User: The target is a DUF2267 domain-containing protein from Actinomycetota.

Target sequence: MNYDEALTKVQRATGVSSREEAQQLALAFLRTLGERLSGGETFDLASQLPLHLAEALPPLGSGEPFGVQEFYRRLAHRTGTDEQTAALHTRALMSLLREAVTGTAYAHVLAQLPQEYADLATGPAARE

Starting minibinder: DDEVVLEAYKKLEKLLEKGKKDVESNEDLRKSYKELLKDFRKSRREVIEIIKEDGEISEEELKEVNRKLGSLLLRLLRIKEEAEEANQ

Modelled complex:
Amino acid sequence: MNYDEALTKVQRATGVSSREEAQQLALAFLRTLGERLSGGETFDLASQLPLHLAEALPPLGSGEPFGVQEFYRRLAHRTGTDEQTAALHTRALMSLLREAVTGTAYAHVLAQLPQEYADLATGPAARE
Amino acid sequence: DDEVVLEAYKKLEKLLEKGKKDVESNEDLRKSYKELLKDFRKSRREVIEIIKEDGEISEEELKEVNRKLGSLLLRLLRIKEEAEEANQ
């Protein structure tokens, strides 16, 4: 998945009105994810993303142990939205992340997320 | 911790090895790759020395290492994208 393809999918999945808005949302999501994830899992993700998205994701995650509501709060703040909107955006972007990286890399992300993140982990494959 | 950092350098080394073939046909990309490889080796050597002298990587050192690893990875991703464009 190249950069232009990724932004088109973000825009379609979230309904944001511009490509620039889709870019800022994707970067904010990846930055927030990088703060929550620890160790080399973020390296694996960053190495598989297009260059300009990979910039938001440090190769070693911060490992901050915040819950899902704090995730939404950070994303909402960074994107100028509310937490309900951030939750919808997060679910869409996790689904796109699953498409963008290897199944192994995605599974390692899910393995780090506690139960309160369960709605993010219930993608189409999990329901089937 | 020290193992996570060293493993990240191993992962980056593997990506560099795979990327060598992408630049073989382009002089400018080969030069960029050589400089990247030189900087990678220097960075890895510095981290190993920190671990030897201090016994562990401090929080402040980890932030600098993370920044350096990020810079090296992004330079590799840029080379790969430029190689794809050149080979079209």

All structures and binding effects here are model predictions, so experiments might show something different.

If the binder carried L77F, would its predicted binding get stronger?

Reply: No, it is predicted to weaken greatly. Leu77, on binder helix 3, only grazes the target around Ser47, Leu51 and Ala54. Phenylalanine presses against these residues, but binder Glu81 loses its hydrogen bond to the backbone of target Leu51, and contacts shift at binder Asn66. The ring may be too bulky to fit without moving the helix.

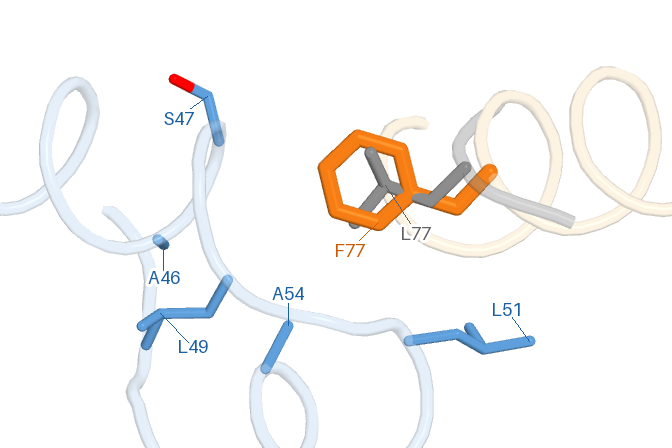
L77F beside target Ser47, Leu51 and Ala54, with the old side chain gray, the new one orange and the target's residues blue. Only one of the repeated predictions is pictured each time, with dashes for its possible hydrogen bonds; the text goes by what most predictions agree on, which may be fewer bonds.

User: Could L77M give the binder a tighter hold?

Reply: No, the model gives a looser hold, though the loss is smaller than with phenylalanine. Methionine also leans on target Ser47, Leu51 and Ala54, and binder Glu81 again loses its hydrogen bond. Even a flexible side chain may crowd this spot if it is long.

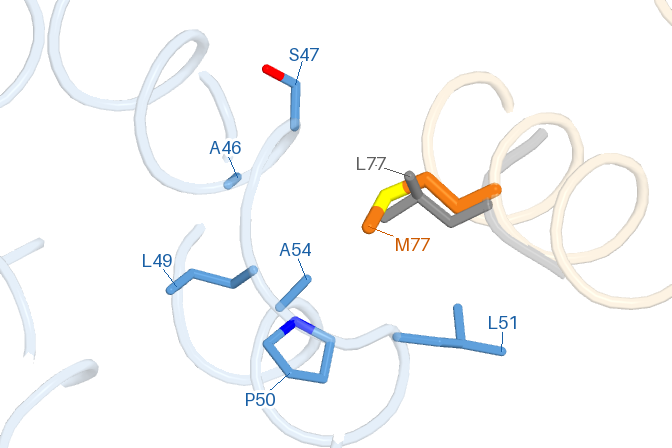
L77M near target Ser47, Leu51 and Ala54.

User: How would you characterise the impact of L74A/L77M/R78L/E81D on the bound state?

Reply: It is predicted to be strongly destabilised. Binder Leu74 rests against target Leu51, Ala54 and Glu55, whereas alanine hardly reaches the surface. Met77 and Leu78 both touch target Leu51, but Asp81, shorter than glutamate, no longer bonds to its backbone. The patch probably loses both packing and a polar anchor, though the mutations' shares cannot be separated.

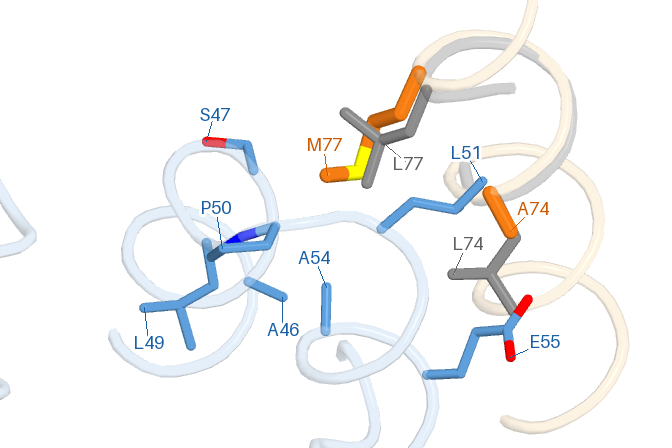
L77M and L74A facing target Leu51, Ala54 and Glu55.

User: Would A8L/L15K/L69Y/L73Q make binding stronger?

Reply: No, predicted binding is far weaker, and the model cannot place the binder reliably. In the incumbent, the best design so far, Ala8, Leu15 and Leu73 lie around target Phe43, while Leu69 meets target Pro59 and Leu60. Putting charged and polar groups beside that ring plausibly hurts, but no single cause is isolated.

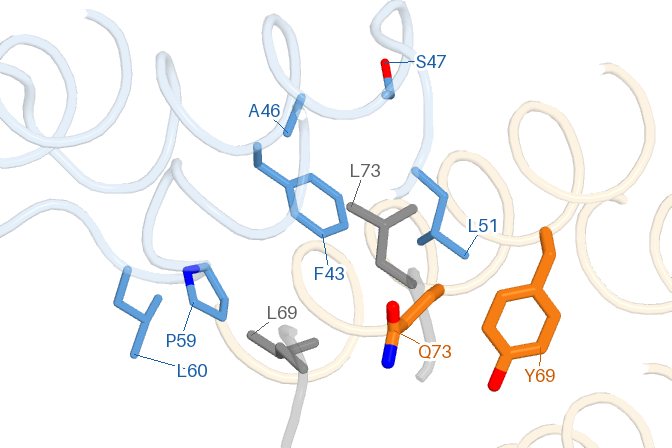
L73Q and L69Y with target Phe43, Ser47, Pro59 and Leu60.

User: Could V4E/L12I/L62Q/N66R tighten the hold?

Reply: No, a much looser hold is expected. Binder Asn66 hydrogen-bonds to the backbone of target Leu60; arginine keeps contact but loses the bond. Glu4 gives up valine's snug fit against target Gly39, and Gln62 loses leucine's faint touch on Leu60. Ile12 still meets target Phe43, but binder Lys11 and Leu15 slip off it. Small gains elsewhere apparently cannot compensate.

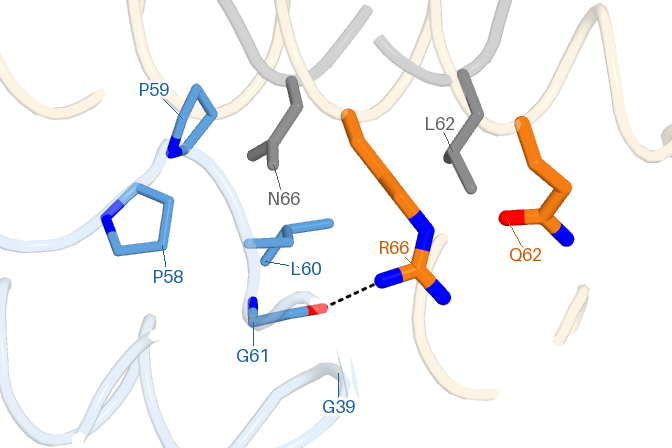
N66R and L62Q near target Pro59, Leu60 and Gly61.

User: What is the impact of L74S on the bound state?

Reply: The model has it destabilised. Leucine covers target Leu51, Ala54 and Glu55, while the small, polar serine only brushes Leu51 and Glu55. Nothing else changes noticeably, which suggests that the nonpolar packing of binder Leu74 matters in itself.

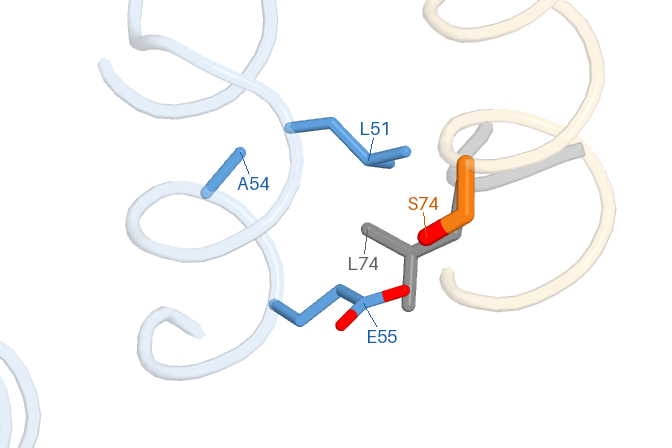
L74S opposite target Leu51, Ala54 and Glu55.

User: If the binder carried K11R/N66F/L73A/L74M, would binding get stronger?

Reply: No, it is predicted to weaken sharply, with no dependable bound arrangement. All these positions touch the target in the incumbent, including Lys11, which forms a salt bridge with target Asp44. Arginine could keep that pairing, but phenylalanine lacks Asn66's hydrogen-bonding amide, and alanine lacks Leu73's bulk. Which change matters most is unclear.

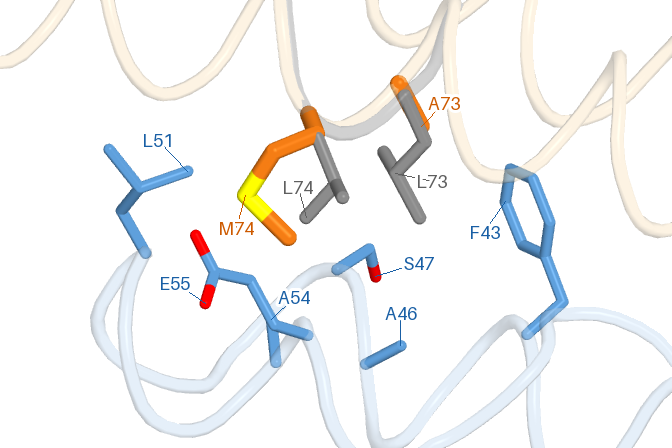
L74M and L73A, laid onto the earlier design's pose, with target Phe43, Ser47, Leu51 and Ala54.

User: Could L73Y give a tighter hold?

Reply: No, the predicted hold is far looser, and the binder's placement becomes uncertain. Binder Leu73 nestles against target Phe43, Ala46 and Ser47. Since this mutation alone causes the drop, the site probably cannot accommodate a large ring with a hydroxyl tip.

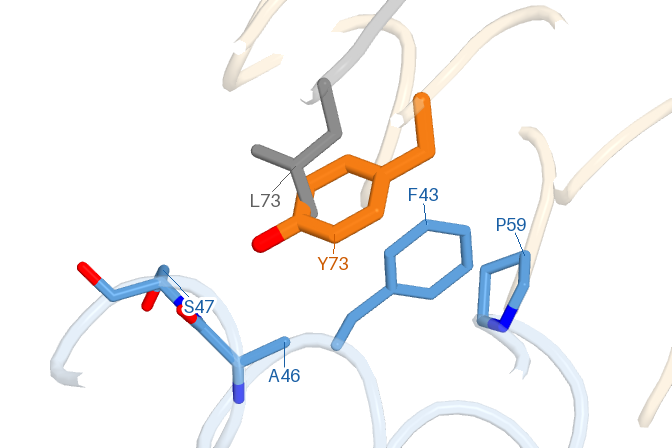
L73Y with target Phe43, Ala46 and Ser47.

User: How does L73I affect the bound state?

Reply: It is strongly destabilised in the prediction. Isoleucine keeps target Phe43 and reaches Pro59, but leaves Ala46 and Ser47, and binder Glu81 loses its hydrogen bond. Isoleucine matches leucine in size but branches nearer the backbone, so this site seems to select for shape as well as hydrophobicity.

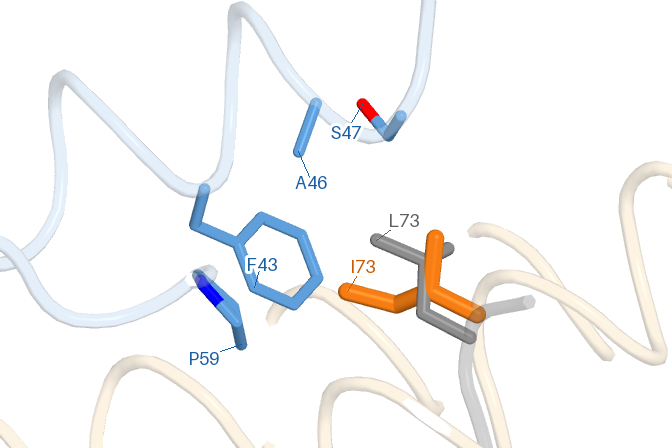
L73I among target Phe43, Ala46, Ser47 and Pro59.

User: Would N26S strengthen binding?

Reply: No, predicted binding stays about the same. Position 26 lies in a binder loop, where neither asparagine nor serine makes lasting contact with the target. The mutation is not kept.

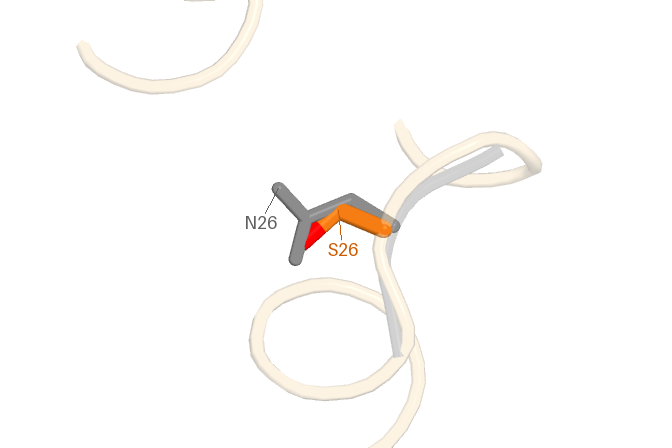
N26S, with no target residue close enough to be drawn.

User: Could L12R/L69A/L74M/L77I tighten the hold?

Reply: No, the computed hold is much looser, and no trustworthy complex emerges. Arginine puts a charge where binder Leu12 meets target Phe43, and alanine removes the bulk that Leu69 sets against target Pro59 and Leu60. Either could be costly, and the effects of Met74 and Ile77 cannot be read separately.

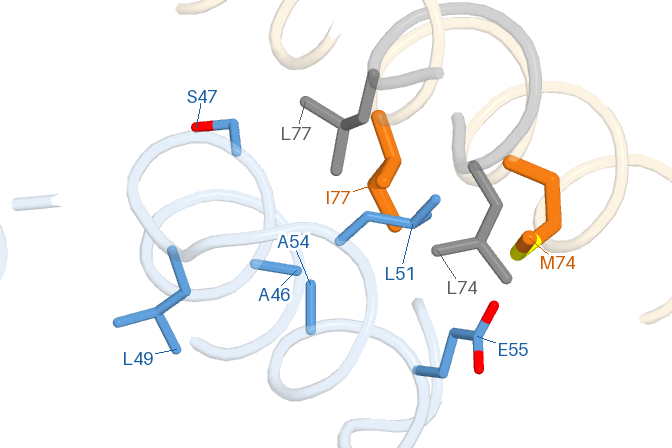
L77I and L74M with target Ser47, Leu51, Ala54 and Glu55.

User: How would you characterise the impact of L74I?

Reply: The bound state is predicted to be destabilised. Isoleucine touches target Leu51, Ala54 and Glu55 just as leucine does, yet binder Glu81 loses its bond to the Leu51 backbone. Together with the serine result, this suggests that position 74 needs both leucine's bulk and its shape.

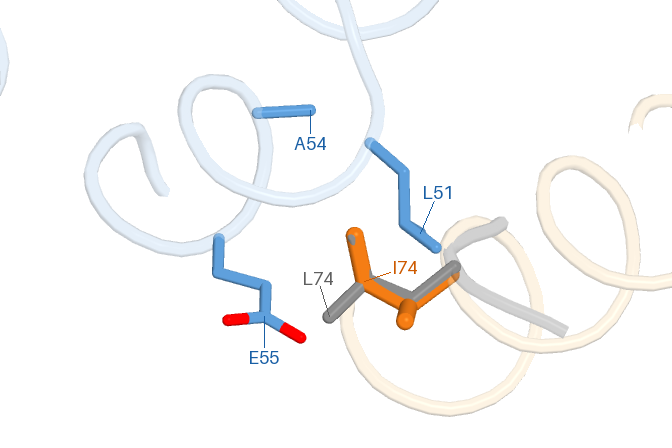
L74I against target Leu51, Ala54 and Glu55.

User: If the binder carried G70H, would binding get stronger?

Reply: Yes, it is predicted to get stronger. Gly70, on binder helix 3, only skims target Pro59. Histidine reaches target Glu55, Pro58 and Pro59 and hydrogen-bonds to the backbone of Ala54. Binder Asn66 and Leu69 lose touch with Pro59, and Leu73 with Phe43, but filling the empty space with a polar ring apparently outweighs that. This design becomes the incumbent.

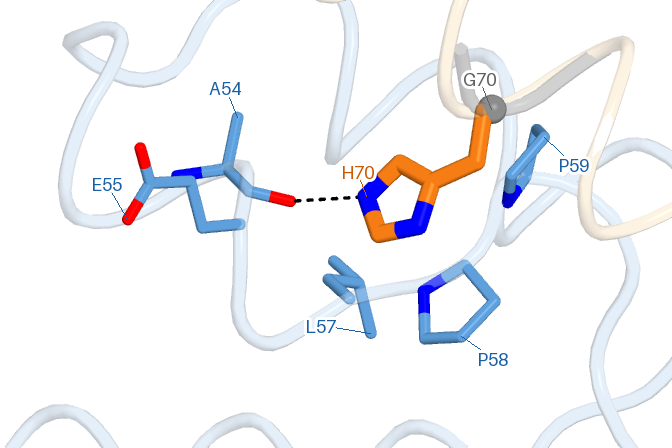
G70H with target Ala54, Glu55, Pro58 and Pro59.

User: Could A8V/K11F/L15V/L73I give that incumbent a tighter hold?

Reply: No, a far looser hold is predicted. Binder Val8 fits against target Phe43 and Leu60 more closely than alanine does. However, Phe11 loses lysine's salt bridge to target Asp44 and its hydrogen bond to the Gly40 backbone, and Val15 falls short of Phe43. Ile73 again leaves target Ala46 and Ser47; given its earlier result alone, it is a likely contributor.

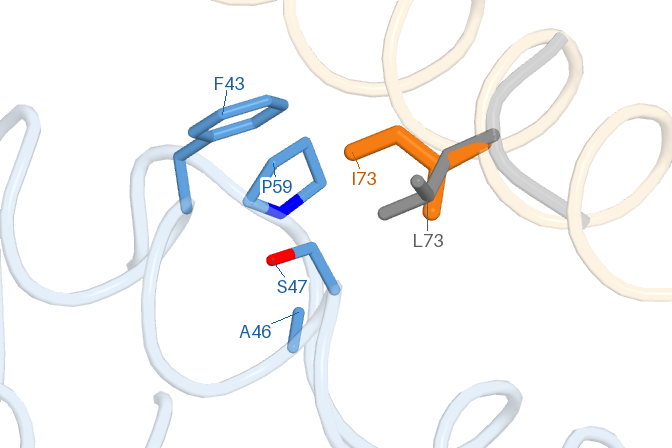
L73I near target Phe43, Ala46, Ser47 and Pro59.

User: What does D1S/A8V/L77I/K80R do to the bound state?

Reply: The model has it stabilised. Binder Val8 settles against target Phe43 and Leu60, which alanine only grazes. Arg80 hydrogen-bonds to the backbone of target Ser47, where lysine has no lasting contact. Ile77 keeps leucine's contact with target Leu51, and position 1 stays off the interface. Binder Asn66 also gains a bond to the target Gly61 backbone, while Lys11 trades its bond to Gly40 for packing.

Val8 and Arg80 look the likeliest contributors, but neither is tested alone. All these mutations join G70H in the new incumbent.

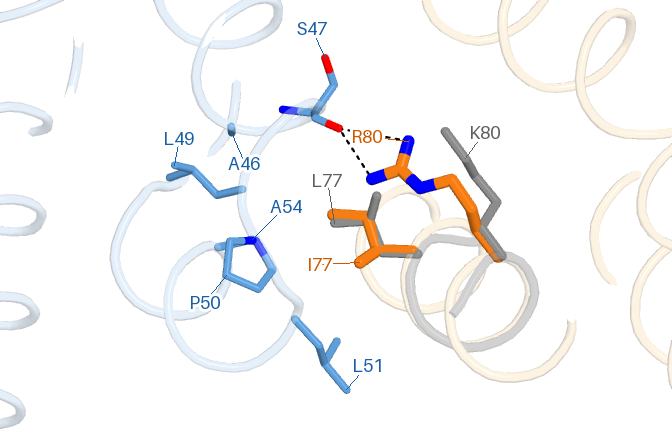
L77I and K80R near target Ser47 and Leu51.

User: Would V65I make binding stronger?

Reply: No, it is expected to stay about the same. Valine and isoleucine at binder position 65 both only brush target Leu60, so the extra carbon seems to cover little new surface. The incumbent keeps valine.

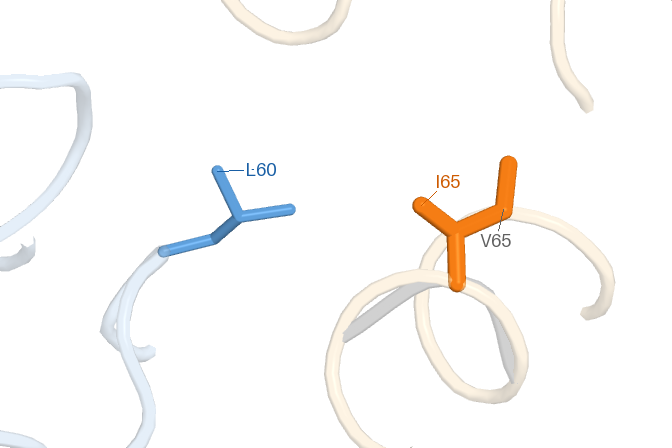
V65I beside target Leu60.

User: Could L15E/H70L/L73T/E81Y give a tighter hold?

Reply: No, the modelled hold is much looser. Binder His70 bonds to the target Ala54 backbone and lies along Glu55, Leu57, Pro58 and Pro59; leucine retains only Pro59. Tyr81 loses the bond to target Leu51, Thr73 loses Ala46, and Glu15 sets a charge beside Phe43. New packing elsewhere does not appear to offset these combined changes.

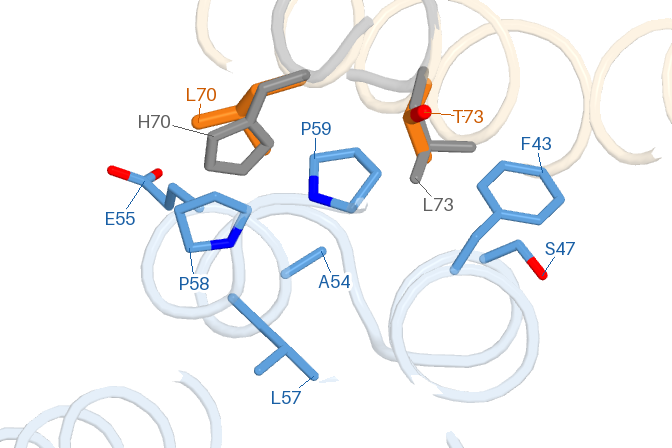
H70L and L73T with target Phe43, Ser47, Ala54 and Pro59.

User: Which design comes out best overall?

Reply: The incumbent carrying D1S/A8V/G70H/L77I/K80R. It is predicted to bind far better than the starting design, and its interface is modelled with confidence.

Final sequence: SDEVVLEVYKKLEKLLEKGKKDVESNEDLRKSYKELLKDFRKSRREVIEIIKEDGEISEEELKEVNRKLHSLLLRLIRIREEAEEANQ

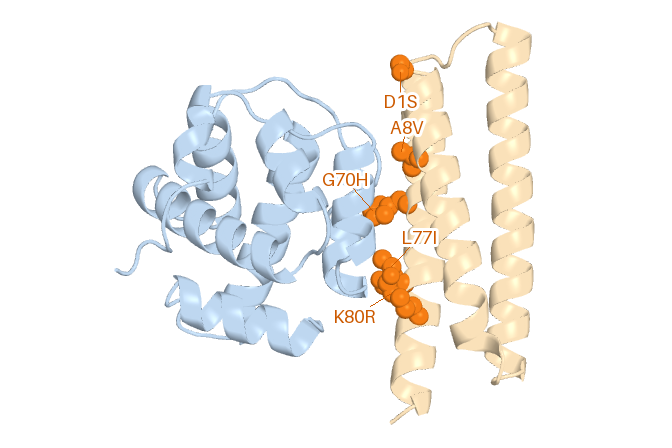
The whole final complex, with the target pale blue, the binder pale orange and the side chains that differ from the start as orange spheres.

User: What does this target want from a binder?

Reply: The predictions favor well-fitted nonpolar side chains bordered by hydrogen bonds to the target's backbone. On binder helix 1, Val8, Leu12 and Leu15 surround target Phe43, Val4 rests on Gly39, and Lys11 supplies a positive charge for Asp44. Support for these comes from the modelled contacts and combined mutations.

On binder helix 3, single mutations give firmer evidence. Leucine is favored at 73, against target Phe43, Ala46 and Ser47, and at 74, against Leu51, Ala54 and Glu55; even isoleucine fares worse at both. Histidine is favored over glycine at 70, where it both packs along the target's Leu57 to Pro59 loop and bonds to the Ala54 backbone. Position 77 appears to suit a compact leucine or isoleucine, which joins Arg78 against target Leu51, while Leu69 covers Leu60.

The other backbone bonds run from binder Asn66 to target Leu60 and Gly61, from Arg80 to Ser47, and from Glu81 to Leu51, a bond that disappears in several variants predicted to be weaker.

The predictions argue against aromatic rings at binder positions 73 and 77, methionine at 77 and small side chains at 74. Less certainly, they discourage replacing the leucines around target Phe43 with charged residues, or removing the side chains that make the salt bridge and backbone bonds.